# Mutating a minibinder against a stress responsive A/B barrel protein

The target is the Stress responsive A/B Barrel Domain protein from Stappiaceae.

Target sequence: MLQHFVLLSLKDPDNLSVLDEPMALISGLVDKLSGVLSVTHGPNLDLEGKSKPFQYGFIVTVSSEAVLADYAPHPDHQKAAAMLIAACEGGADGILVADIRCG

Starting binder sequence: SATIRLTKDDILEIEKDGEIIRYNYKEETIEAENYSAEVNGNVVDIYDEDGESVFFAVKNGDTVYLLDEDDLELYEVEKER

Every structure and binding outcome described here is a computational prediction, not a measurement.

Step 1. The binder mutation N60→V is predicted to bind far worse than the starting design. N60, on strand 7, hydrogen bonds to the backbone of target A86, and with valine there the binder has no reliable placement on the target. Valine's side chain cannot form hydrogen bonds, which suggests that a polar group matters here.

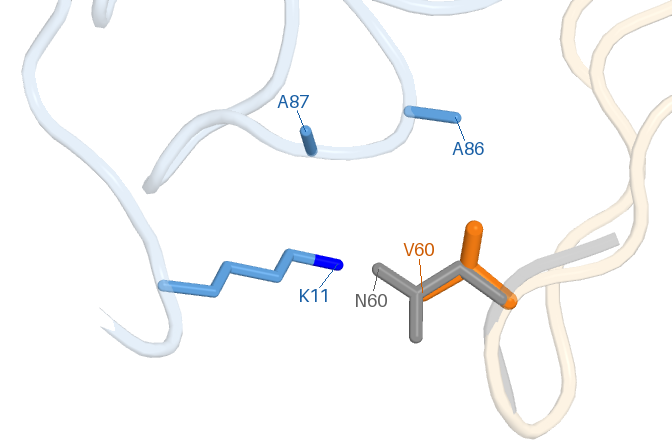
N60→V overlaid on the starting pose, with the old side chain in gray, the new one in orange and target K11, A86 and A87 in blue. Dashes in these pictures mark polar contacts in a single prediction; the text follows the consensus of the predictions, so the two can differ.

Step 2. Together, D45→V, E69→K and L74→V score far below the starting design. Binder D45 and E69 form salt bridges with target K79, while binder L74 only grazes target A82 and I85. The variant yields no trustworthy complex. Removing the acids and putting a positive charge near a lysine is a plausible cause, though the mutations cannot be judged separately.

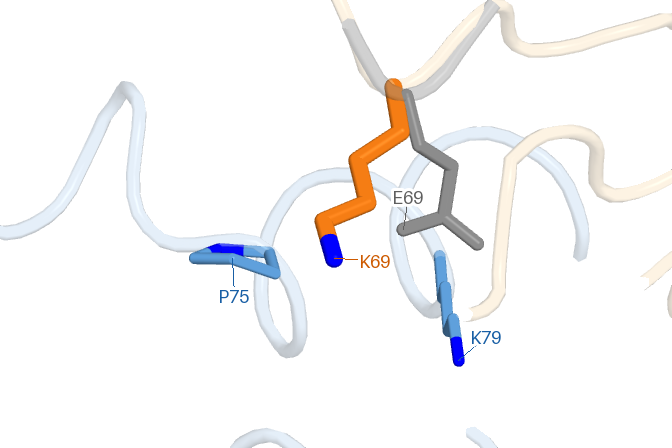
E69→K overlaid on the starting pose, beside target P75 and K79.

Step 3. With N60→S, predicted affinity rises, and this variant becomes the current lead. Serine keeps the hydrogen bond to the backbone of target A86, nestles against that residue and adds a hydrogen bond to target K11. Elsewhere, binder L72 gains contact with target P75 and a backbone hydrogen bond to target Q78. A shorter polar side chain seems to let the binder settle more snugly.

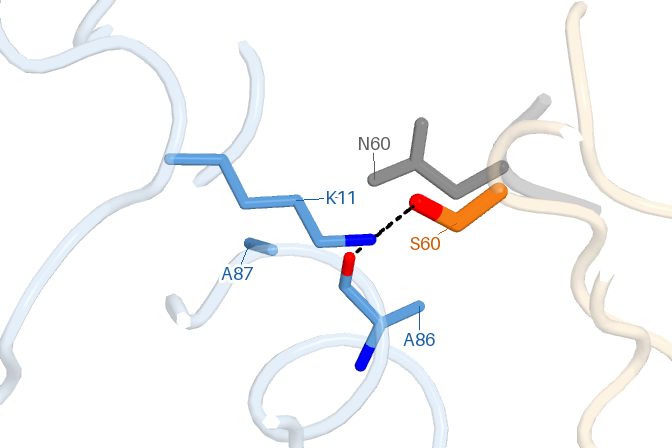
N60→S with target K11, A86 and A87.

Step 4. The combination of T7→D, F56→I and L67→Y is predicted to bind much worse than the current lead. Binder T7 has no lasting contact with the target, but F56 rests against target K79 and M83, and L67 against target Q78 and K79. The variant cannot be placed with confidence. Reshaping these hydrophobic side chains on neighboring strands may spoil their fit against the target helix.

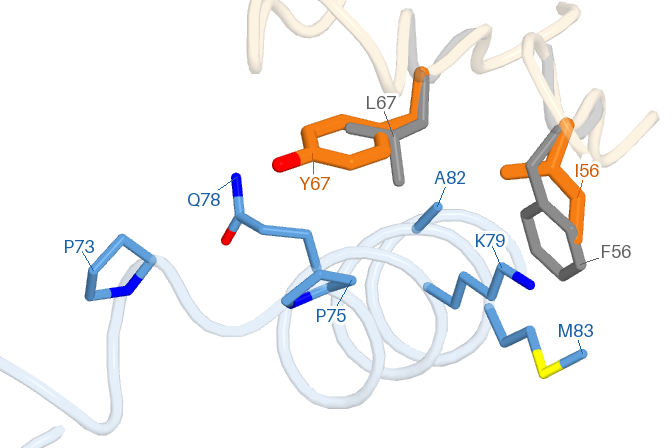
L67→Y and F56→I on the current lead's pose, near target P75, Q78, K79, A82 and M83.

Step 5. Predicted affinity falls with L6→I, F56→V and S60→D. Binder position 6 stays out of the interface. V56 still touches target K79 but no longer reaches M83, while D60 forms a salt bridge with target K11 and gives up the hydrogen bond to target A86. Binder E69 also loses its salt bridge to target K79. The new charge pair apparently fails to cover these losses.

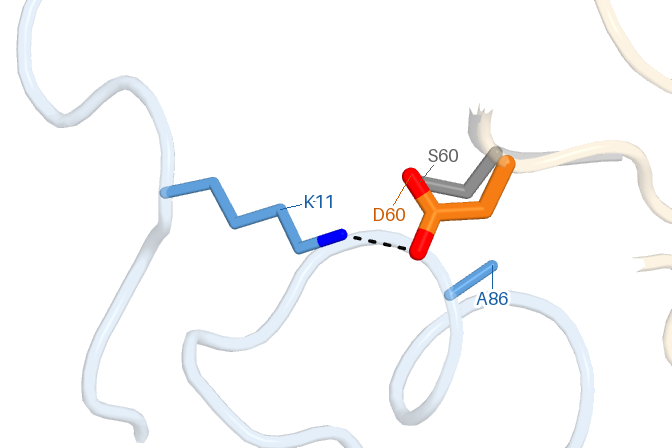
S60→D with target K11 and A86.

Step 6. L66→F scores about level with the current lead and is not kept. Neither leucine nor phenylalanine at this strand 8 position makes a stable contact with the target. Binder S53 gains a hydrogen bond to target K79, and binder F56 and Y65 now touch target A82, but these additions bring no clear predicted benefit.

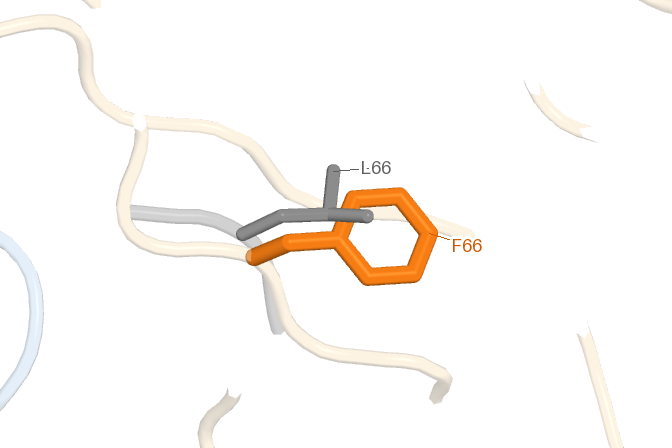
L66→F, with no target residue near enough to draw.

Step 7. A variant carrying N40→S, E69→D and L72→W is predicted to bind better and becomes the current lead. Binder position 40 has no consistent target contact before or after, and the shorter D69 drops the salt bridge to target K79. W72 retains leucine's contact with target P75 and its backbone hydrogen bond to Q78, and also lies against target Q78 and K79. Binder S53 gains a hydrogen bond to that lysine. The broad tryptophan ring may help by covering more surface, but the gain belongs to the mutations as a set.

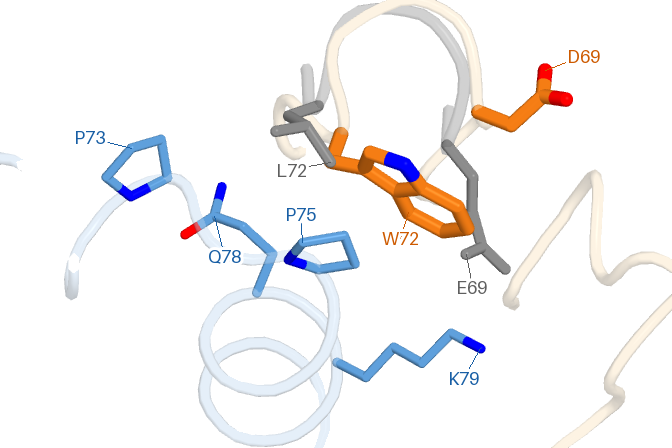
L72→W and E69→D with target P73, P75, Q78 and K79.

Step 8. L67→F leaves predicted affinity essentially unchanged, so leucine stays. The ring adds target P75 to the existing contacts with Q78 and K79, while binder Y65 reaches target A82 and W72 shifts from packing against target Q78 to P73. However, target K79 loses its salt bridge with binder D45 and its hydrogen bond with S53. The extra packing and the polar losses may roughly cancel.

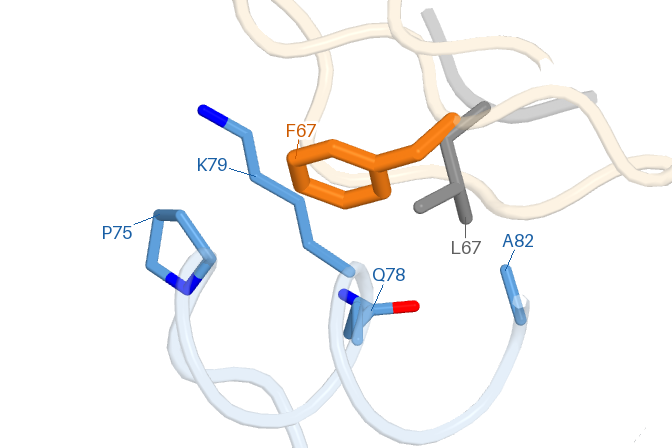
L67→F with target P75, Q78, K79 and A82.

Step 9. L67→Y scores below the current lead. Like phenylalanine, tyrosine touches target P75, Q78 and K79, with binder Y65 gaining target A82 and D45 losing its salt bridge. This time binder W72 stops packing against target K79 as well as Q78. The added hydroxyl may make the ring too large to share this patch with tryptophan.

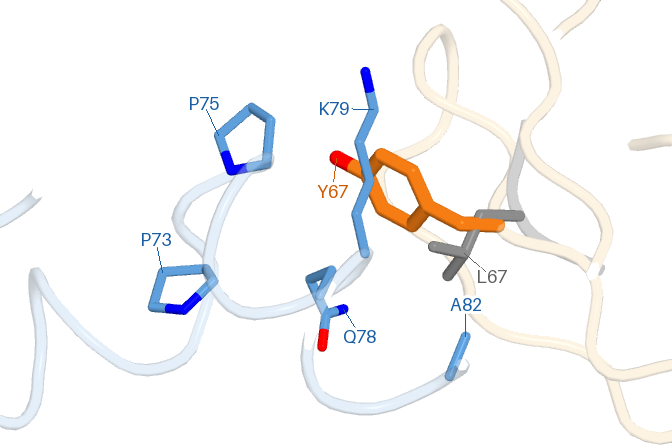
L67→Y with target P73, P75, Q78, K79 and A82.

Step 10. With F56→D, predicted affinity falls steeply. The binder's phenylalanine lies against target K79 and M83, and no dependable binding arrangement emerges with aspartate. An acid near a lysine can look attractive, but methionine and the hydrocarbon stem of lysine offer a greasy surface, which a short, charged side chain probably cannot cover.

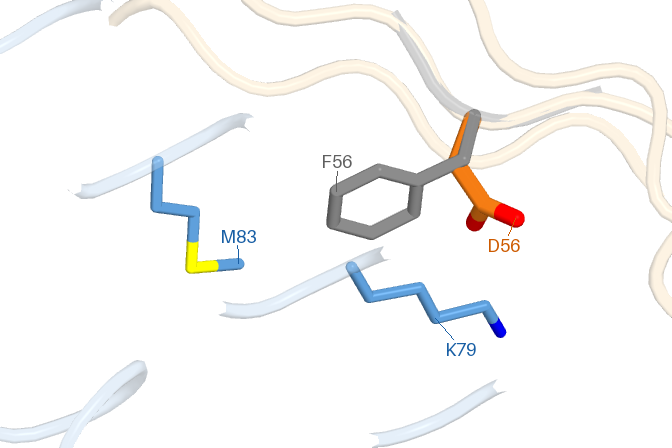
F56→D on the current lead's pose, beside target K79 and M83.

Step 11. F56→Y is predicted to bind worse than the current lead. Tyrosine touches target K79 and M83 just as phenalylanine does, so the contacts do not explain the drop. One possibility is that the hydroxyl is partly shielded from water without finding a hydrogen bond partner.

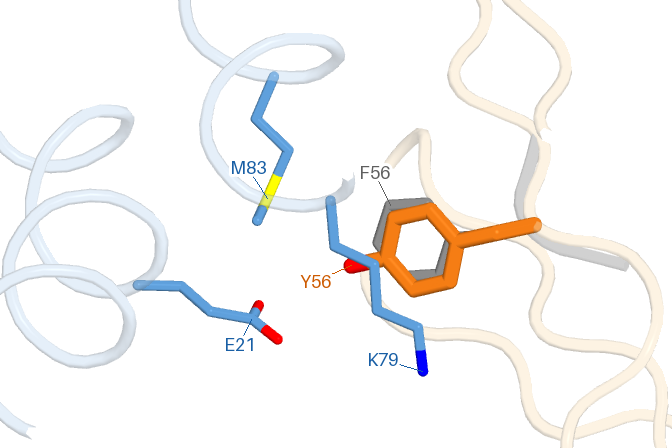
F56→Y with target E21, K79 and M83.

Step 12. L66→F, now made on the design from step 7, scores above the current lead and takes its place. Binder residue 66 still has no stable target contact, and the only addition is binder Y65 against target A82. That contact also appears in steps 6, 8 and 9 without an improvement, so it is an incomplete explanation. The effect may be indirect and dependent on the mutations from step 7.

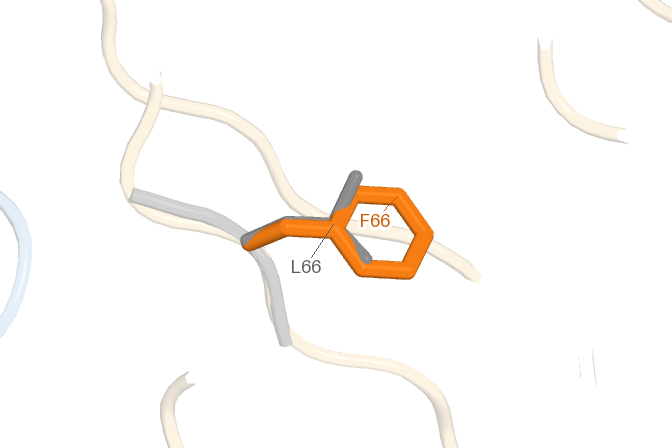
L66→F in close-up, with no target residue within drawing range.

Step 13. F56→Y, repeated with F66 in place, sends predicted affinity sharply down. The current lead's F56 sits against target K79 and M83, whereas the tyrosine variant has no convincing placement. The direction matches step 11, consistent with a hydroxyl being unwelcome here, but there are no new contacts to explain the larger penalty.

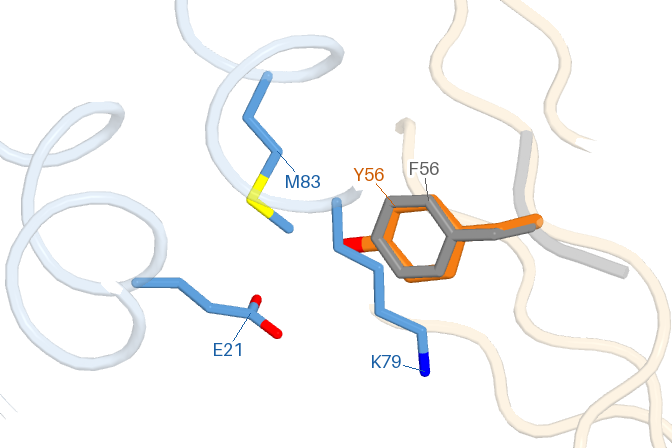
F56→Y on the current lead's pose, near target E21, K79 and M83.

Step 14. Y65→L is predicted to bind about as well as the current lead and is not carried forward. Leucine covers the same target residues as tyrosine: A82, I85 and A86. Target A86 does lose its contact with binder V58 and its hydrogen bond with S60. Hydrophobic bulk at position 65 appears to be enough for this nonpolar patch, even without a ring.

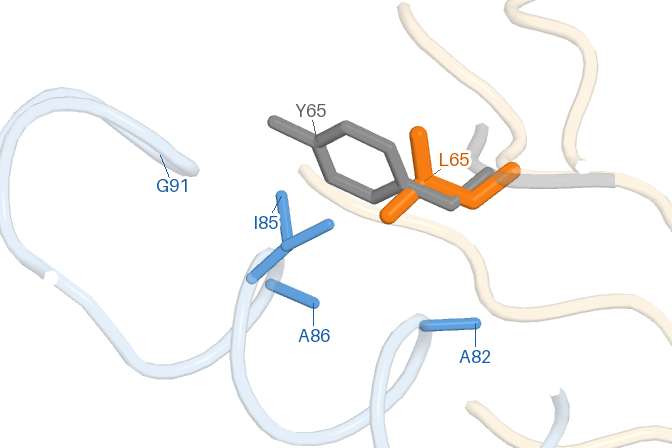
Y65→L with target A82, I85, A86 and G91.

Step 15. Y65→I scores on a par with the current lead, which keeps its tyrosine. Isoleucine holds on to target A82 and I85 but not A86. Binder S60 loses its hydrogen bond to target A86 and L67 its contact with target K79, while binder L74 picks up target Q78 and A81. The packing seems to redistribute at little net cost.

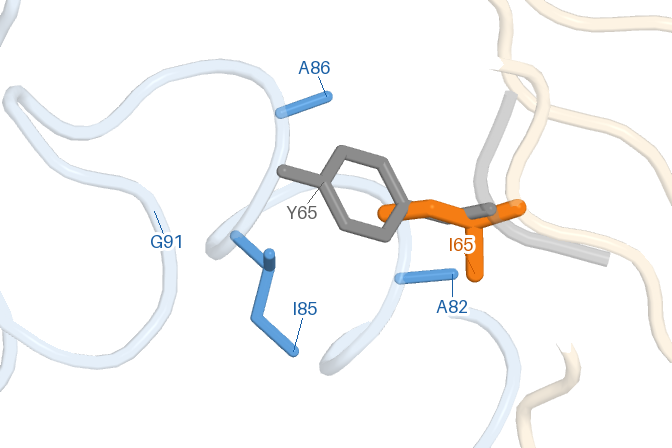
Y65→I with target A82, I85, A86 and G91.

Step 16. Combining S60→P, L67→G and W72→Y gives a design predicted to bind far worse. Proline removes the hydroxyl that serine offers target K11 and A86, glycine removes the side chain lying on target Q78 and K79, and tyrosine shrinks the ring that covers target P75. No reliable complex results. Proline and glycine also tend to destabilize strands, so the binder's own fold may suffer.

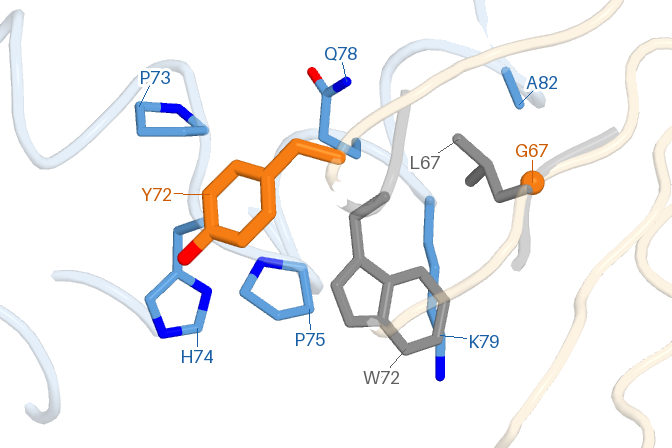
W72→Y and L67→G on the current lead's pose, near target P73, P75, Q78 and K79.

Step 17. S40→T, S60→K and L74→Y together score far below the current lead. Before the change, binder S40 just brushes target E21, S60 hydrogen bonds to target K11 and A86, and L74 leans on target A82. Afterward, the binder's position is uncertain. Repulsion between the new lysine and target K11 could contribute, as could crowding by the tyrosine.

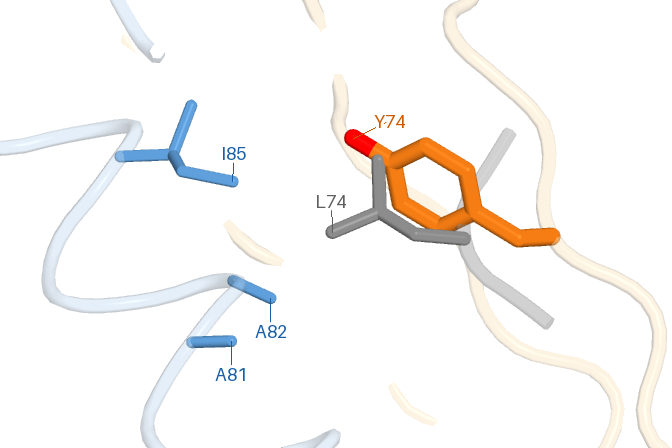
L74→Y on the current lead's pose, beside target A81, A82 and I85.

The best design overall is the one from step 12, carrying N40→S, N60→S, L66→F, E69→D and L72→W. It is predicted to bind far better than the starting design, with a confidently modelled interface.

Final binder sequence: SATIRLTKDDILEIEKDGEIIRYNYKEETIEAENYSAEVSGNVVDIYDEDGESVFFAVKSGDTVYFLDDDDWELYEVEKER

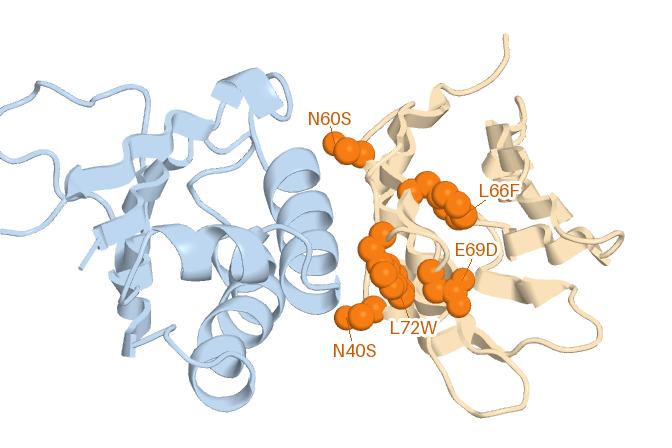
The whole final complex, with the target in pale blue, the binder in pale orange and side chains that differ from the start as orange spheres.

The predictions favor a binder that lays a hydrophobic sheet face along the target's helical stretch from P75 to A86. Binder V43, F56 and V58 gather around target M83, and phenylalanine is preferred at 56 over both tyrosine and aspartate. Binder position 65 is more forgiving, with tyrosine, leucine and isoleucine all covering target A82 and I85. Leucine or phenylalanine suits position 67, against target Q78 and K79. In the loop, W72 spreads over target P75, Q78 and K79, though its benefit is never isolated. Outside the interface, binder F66 is favored only once the step 7 mutations are present.

Polar contacts border this hydrophobic face. The predictions favor a small hydrogen bonding residue, serine, at binder position 60, facing target K11 and the A86 backbone. Target K79 pairs with binder D45 and S53 in the best design, which does without a salt bridge from position 69.

The substitutions to avoid, on these predictions, are an acid or a hydroxyl-bearing ring at binder position 56, valine at 60 and tyrosine at 67. Combined mutations also argue, less directly, against stripping away the acids around target K79, placing lysines opposite the target's lysines, and putting proline or glycine into the contacting strands.